Tuning a nanobody against an exo-alpha-sialidase

The starting design was a nanobody modelled against a loop-rich face of an exo-alpha-sialidase from Bacillota. Structures and outcomes alike were computed rather than measured, with each mutation's effect inferred from how a predicted interface was rated. Numbering runs sequentially along each chain, not by an antibody scheme.

Target: MVKSDIPLSAQSFTGRGVIQPTLWEGENGTVHMLMRSSEGQIYRADSENYGQIWGCAYPTGLPNNNSGIAVVKTDDGLLVLCMNPVSKNFGPRTPLILMVSEDNGSSWEEECILENAGNPFSKETAEYSYPCIIADRNELLVTYTYNRKSIAINYMVRKER

Starting nanobody: QVQLQESGGGLVQAGGSLRLSCAASGRTLDVYAYGWFRQAPGKEREFVAAIYVIGGITNYADSVKGRFTISRDNAKNTVYLQMNSLKPEDTAVYYCAALVIGDDGELETYWGQGTQVTVSS

The two are predicted to dock like this:
């Protein structure tokens, strides 16, 4: 077993910084991670040597309210990221969406909405959080905490074209 | 804070259409969602429709689904409610609402002044 540290910038963080990584592998021994943060954005770090040495974590421009995220790489090289698109720390964990990237995480497009809180003005606090995602061929399986009471499972088949 | 001004209300015959507008001004960057509510005489204010700022996700009350459409013009900071196939039961004062995320992550609702919609038989 080998333990490595991910360097953080000397920049100040307003809270716990970055935590809870999710990973994918790229070409030629590259490994990439995304992390939730207290800074309003998803953070990324990269390794060019099979996860042995990592560069500094840097912001991605994707919104994050310090809620958990999950990414998977499909057999055909598409990244699928499950997240709450809210930038205020401690902000609501709704909606829950899928984003996709065709360029190894350099840019992202909204693919679909997994959960919509319904009426956002409702007193009931909807929460869809702590996602996990796996892919098999053109199928996706996403799990997440549903209103802090249960586990939701969303099974999807990717459309061609 | 955010300020909301409705317009477009009026008298319309049943089966007709009307489009309400809500101009948002002031501190709009923290708005999480916009919505429309309505209050008929002698009734409680009720939810009609909402739109999330990020992603444009929409939600509707069952009583208006398929007849009303909420939309937003990002360039004008204006939210619309297109009301089709109007019924006398749609008669109410319609209020625009903004749901704002505060610095501590708490949600707060801001309201407009309201615009009267009257649907005659």
């Amino acid at each position: 077993m080998v333990k490595s540290d991910i360097p953080l910038s000397a920049q100040s963080f307003t809270g716990r910084g970055v935590i809870q990584p999710t990973l994918w592998e790229g070409e030629n021994g590259t490994v990439h991670m995304l992390m939730r943060s207290s800074e309003g954005q998803i953070y990324r770090a990269d390794s060019e040597n099979y996860g042995q040495i990592w560069g500094c974590a840097y912001p991605t421009g994707l919104p994050n309210n310090n809620s958990g995220i999950a990414v998977v790489k499909t057999d055909d090289g598409l990244l699928v990221l499950c997240m709450n698109p809210v930038s205020k720390n401690f902000g609501p964990r709704t909606p829950l969406i899928l984003m996709v990237s065709e360029d190894n995480g350099s840019s992202w497009e909204e693919e679909c909405i997994l959960e919509n809180a319904g009426n956002p003005f409702s007193k009931e606090t909807a929460e869809y959080s702590y996602p996990c995602i796996i892919a098999d061929r053109n199928e996706l399986l996403v799990t997440y905490t549903y209103n802090r009471k249960s586990i939701a499972i969303n099974y999807m088949v990717r459309k061609e074209r | 804070q955010v300020q909301l001004q409705e317009s477009g209300g009026g008298l319309v015959q049943a089966g007709g259409s009307l489009r309400l507008s809500c101009a948002a001004s002031g501190r709009t960057l923290d708005v999480y969602a916009y919505g429309w509510f309505r209050q008929a005489p002698g009734k409680e204010r009720e939810f009609v429709a909402a739109i999330y700022v990020i992603g444009g996700i929409t939600n509707y009350a069952d009583s208006v689904k398929g007849r009303f459409t909420i939309s937003r013009d990002n360039a004008k900071n204006t939210v619309y409610l297109q009301m089709n196939s109007l019924k006398p039961e749609d008669t109410a004062v319609y209020y625009c609402a903004a749901l704002v995320i505060g610095d501590d992550g708490e949600l707060e609702t801001y309201w407009g002044q309201g615009t009267q919609v009257t649907v005659s038989s």

The binder's F37, A50, A97, L99 and T109 gathered around the target's F121, while its A33 and Y52 lay against the neighbouring P120. Binder Y32 hydrogen-bonded to the backbone of target T94, and binder Y52 and N59 to that of target G118. Binder D30 and D103 formed salt bridges with target K88. All mutations below were in the binder.

The first round introduced L99->I and G105->M, and the variant was predicted to bind less strongly than the starting design. In CDR3, L99 had rested on target P120 and F121, whereas G105 only grazed the target. No reliable pose emerged. Isoleucine branches closer to the backbone than leucine and may have fitted poorly, though the added methionine could also have been responsible.

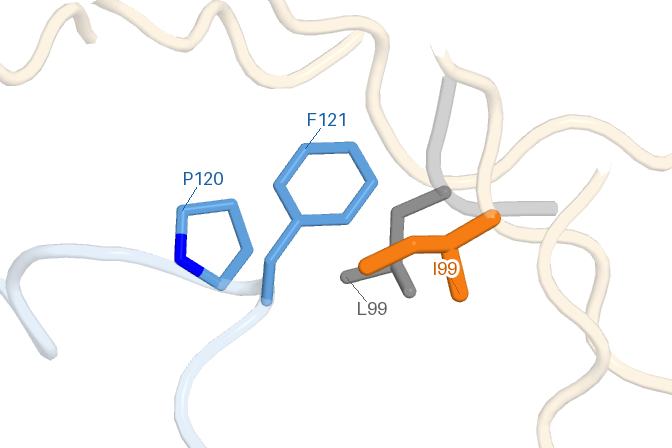
L99->I beside target P120 and F121, with the old side chain gray, the new one orange and target residues blue. These views use one predicted model apiece and draw its polar contacts as dashes; the text goes by what most predictions agree on, which may be fewer bonds.

The next round combined I54->G, G102->L and D104->N, which appeared to improve predicted binding greatly. In CDR2, position 54 gave up its packing against target P85, while 102 and 104 remained marginal to the interface. The contacts did not explain the gain, although glycine may have let CDR2 bend more comfortably. All three mutations were carried forward as the running best.

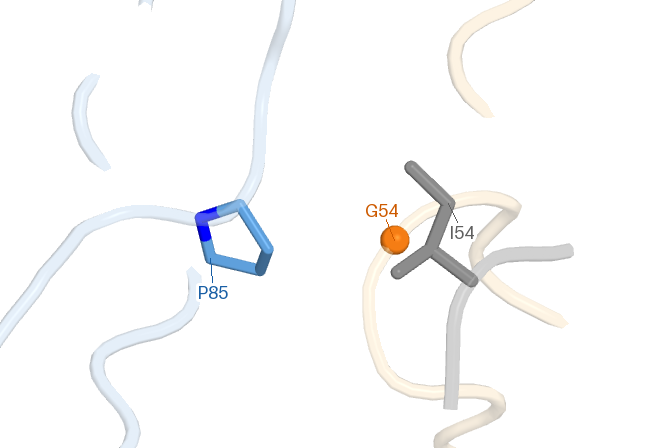
I54->G beside target P85.

A binder with D30->N, Y32->A and G105->F was a far weaker predicted hit than the running best. In CDR1, neutral N30 lost the salt bridge to target K88. A32 still touched target P92 but lost the tyrosine's hold on V86 and T94. The pose shifted, and new packing between F105 and target F90 evidently did not compensate.

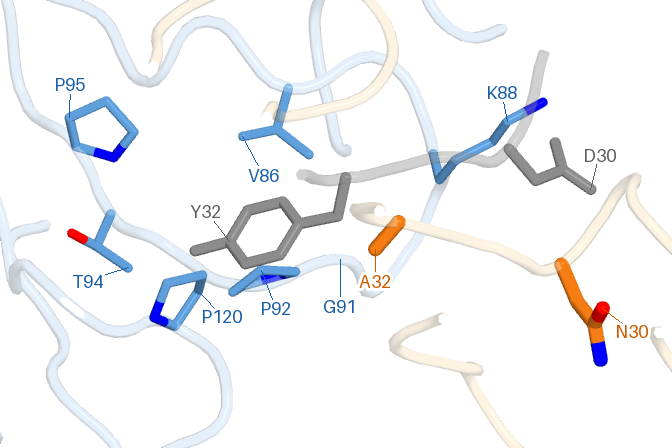
Y32->A and D30->N near target K88, P92 and T94.

For G54->I, I57->P and N104->D, the computed verdict was much poorer binding. Two of these restored starting residues, and I54 again met target P85. I57 had spanned target P95, I113 and N116, but proline reached only I113. The reversions, the smaller contact patch or proline's rigid backbone could each have contributed.

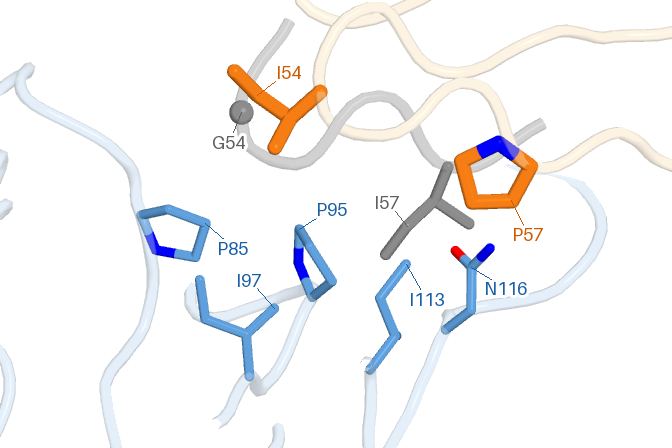
I57->P and G54->I near target P85, P95, I113 and N116.

With G54->L and I101->L installed, the nanobody was expected to be an inferior binder. Leucine at 54 packed against target P85, again in a losing variant. In CDR3, I101 had touched target K88, G91 and P92, whereas L101 kept only K88, suggesting that side-chain shape mattered as well as hydrophobicity.

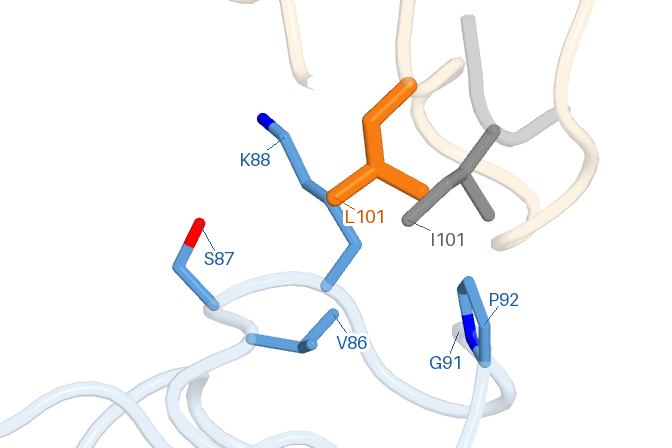
I101->L beside target K88, G91 and P92.

The variant with N59->S, A97->F and L99->E seemed, in the prediction, to bind far less strongly than the running best. N59 had hydrogen-bonded to target N116 and the G118 backbone, and the other two positions had contacted target F121. The model found no convincing pose. Serine may have been too short for those bonds, and glutamate would have put a charge against nonpolar rings.

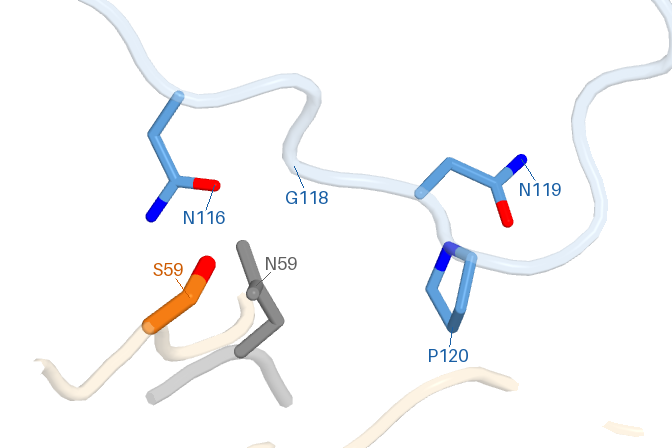
N59->S beside target N116, G118, N119 and P120.

G35->R with G55->T appeared to impair modelled binding severely. G35 had lain at the edge of target F121, and G55 near target P85 and E110. Neither made much contact, yet the pose became uncertain. A glycine can matter by leaving room or by allowing a tight turn, and either role may have been disrupted.

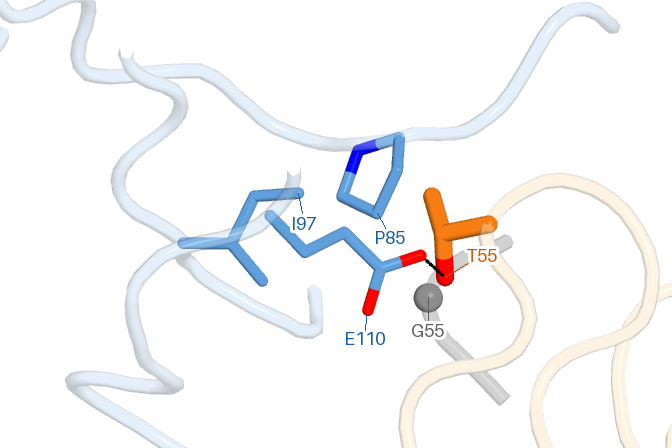
G55->T near target P85, I97 and E110.

A binder with D30->Y, Y52->D and T58->S was predicted to be comparable to the running best, which was retained. Y30 traded the salt bridge for packing on target S87 and K88. D52 lost the tyrosine's grip on target P95, P120 and G118, while binder Y32 picked up P120. Position 58 lost only a faint contact. Gains may have offset losses, but neither D30 nor Y52 looked indispensable.

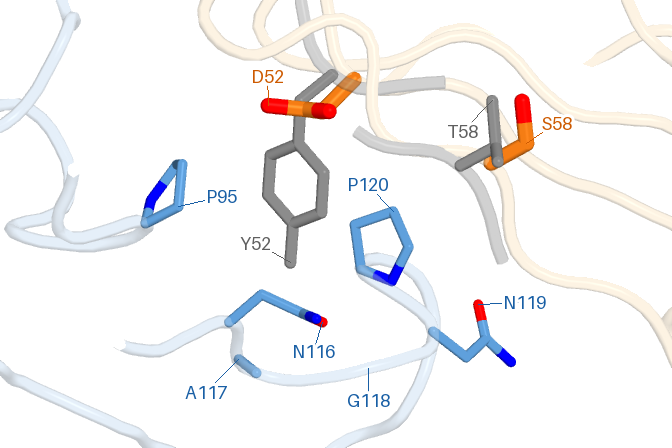
Y52->D and T58->S near target P95, N116, G118 and P120.

The computed result for Y52->F, I57->T and L99->F was much poorer binding, without a dependable pose. These removed the hydroxyl from a residue that bonded to target G118, made the contact with target P95 and I113 smaller and more polar, and added bulk beside target F121. Since aspartate had been tolerated at 52, positions 57 and 99 were the likelier suspects.

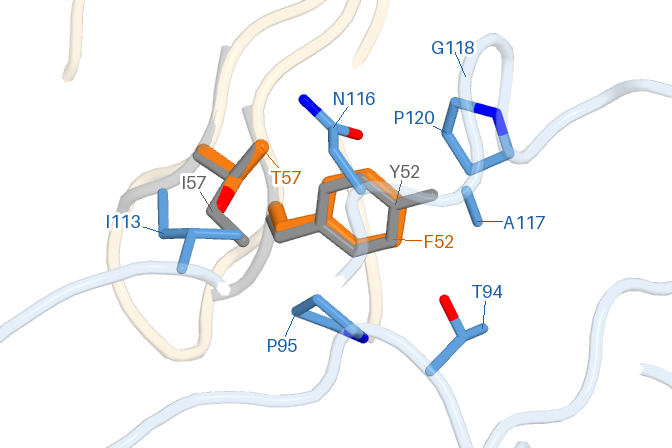
Y52->F and I57->T near target P95, I113, G118 and P120.

With A97->F and N104->S in place, the model predicted an inferior binder. F97 reached target P120 as well as F121, but binder A33 lost P120 and binder A50 lost F121, despite some new contacts elsewhere. Position 104 still only brushed target F90. The large ring may have displaced its neighbours in an already filled pocket.

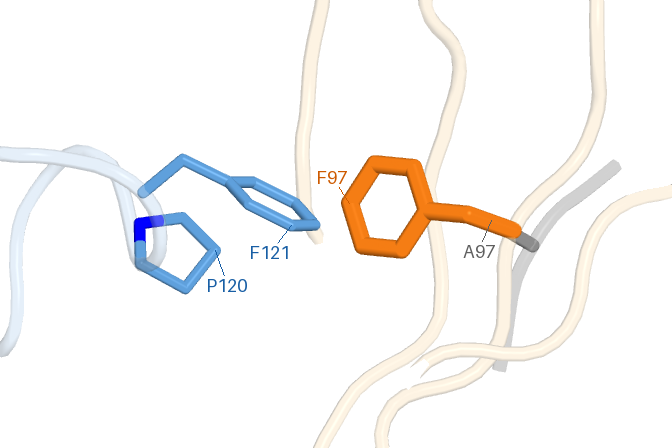
A97->F beside target P120 and F121.

The L29->S and T109->S variant was predicted to bind more strongly than the running best. L29 had skimmed target S87 and T109 had packed against target F121, but neither serine made a lasting contact. The contacts offered no explanation, and the credit could not be divided. Both mutations joined the running best.

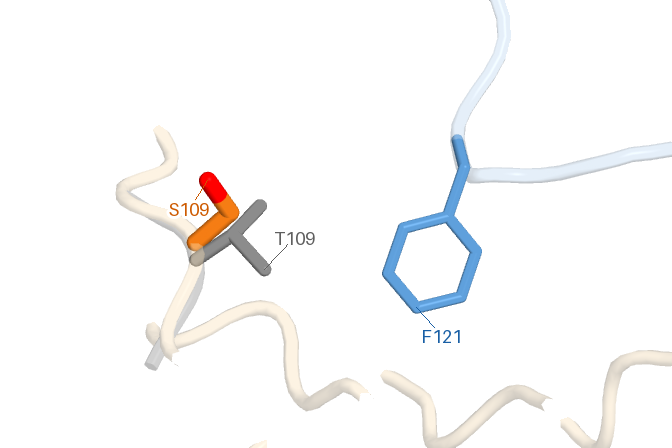
T109->S beside target F121.

A50->S with G105->D appeared to impair predicted binding. S50 kept target P120 but lost F121, while D105 stayed on the fringe near target N89 and F90. A hydroxyl may have suited the nonpolar pocket less well than alanine's methyl group, although the aspartate could have shared the blame.

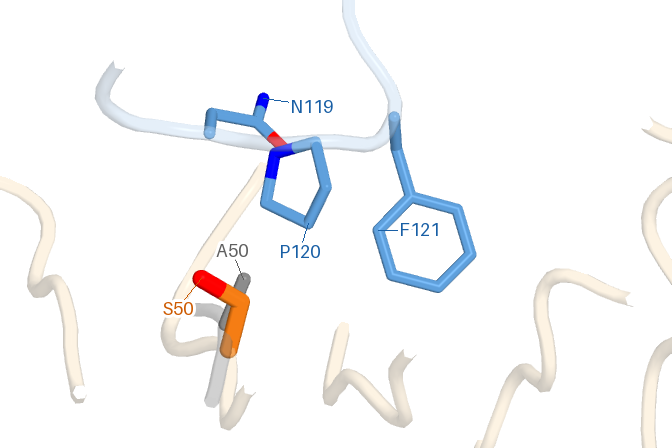
A50->S beside target N119, P120 and F121.

A binder with Y34->N and I57->D was a weaker predicted hit than the running best. Position 34 hardly touched target F121 either way. D57 gained a hydrogen bond to target N116 but lost P95, and binder N59 lost its own bond to N116. One polar contact had thus replaced another, apparently at the cost of hydrophobic packing.

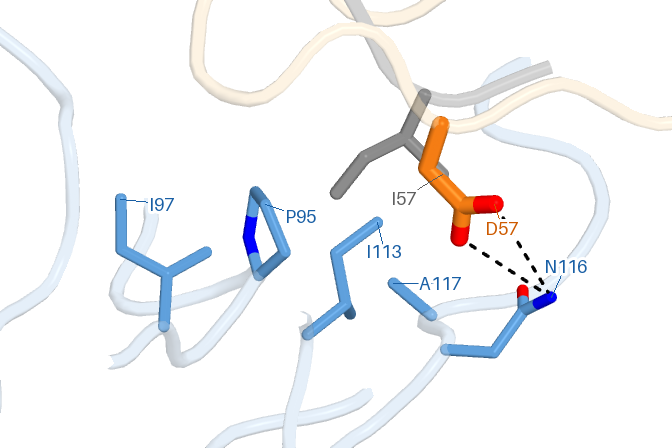
I57->D beside target P95, I113 and N116.

For Y32->S, Y52->S and G55->K, the modelled outcome was far poorer binding, and no pose could be trusted. Y32 had covered target V86 and P92 and bonded to T94, while Y52 had covered target P95 and P120. Aromatic rings pack well against prolines, and removing both probably left little support. The lysine was also suspect, as G55 had already been replaced in another unsettled variant.

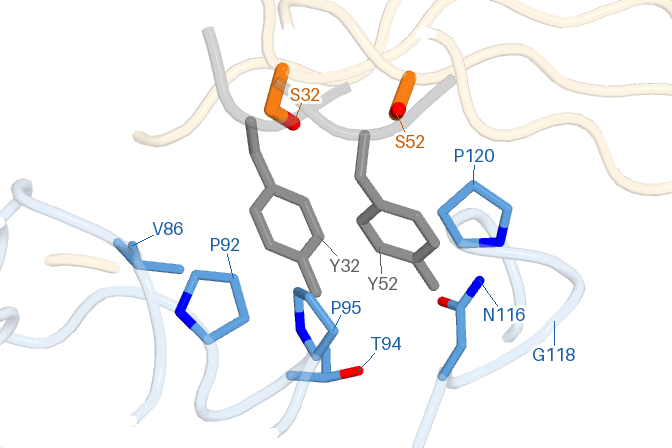
Y52->S and Y32->S near target P92, T94, P95 and P120.

With Y52->R and G54->S installed, the nanobody was expected to be inferior to the running best. R52 hydrogen-bonded to target N116 and G118, and S54 to the backbone of target P85. However, position 52 lost target P95, and binder N59 lost its bond to G118. The new bonds may not have repaid the cost of taking polar groups out of water.

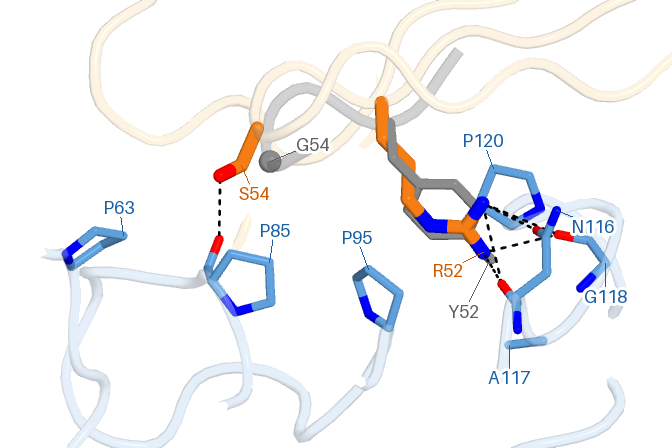
Y52->R and G54->S near target P85, N116, G118 and P120.

The best design overall carried L29->S, I54->G, G102->L, D104->N and T109->S. It was predicted to bind far better than the start, with moderate confidence in its interface.

Final nanobody: QVQLQESGGGLVQAGGSLRLSCAASGRTSDVYAYGWFRQAPGKEREFVAAIYVGGGITNYADSVKGRFTISRDNAKNTVYLQMNSLKPEDTAVYYCAALVILDNGELESYWGQGTQVTVSS

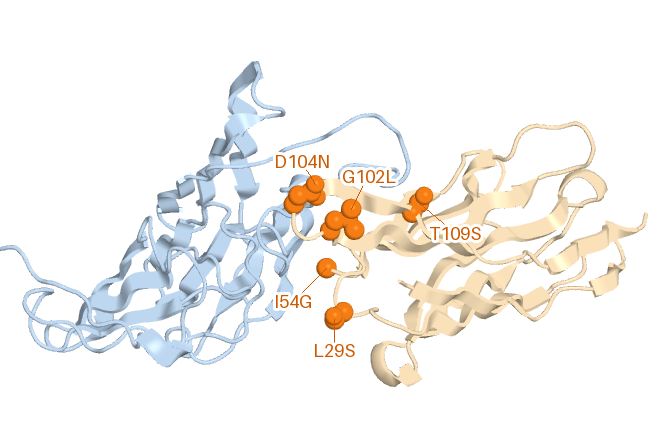
The final complex, with the target pale blue, the binder pale orange and side chains that differ from the start as orange spheres.

Because mutations always came in groups, preferences at single positions remained inferences. The predictions favored a close nonpolar fit around target P120 and F121, with small alanines at binder positions 33, 50 and 97, phenylalanine at 37 and leucine at 99. They favored Y32 against target P92 and T94, isoleucine at 57 against target P95 and I113, and isoleucine at 101 against target G91 and P92. Binder N59 supplied hydrogen bonds to target N116 and G118. Acidic D30 and D103 paired with target K88, although D30 and the proline-covering Y52 could be exchanged together at little predicted cost.

The predictions argued against replacing the binder's glycines at 35, 54 and 55, adding bulk or polarity around target F121, and trading hydrophobic packing for extra hydrogen bonds. Preserving the central fit was favored over simply adding contacts.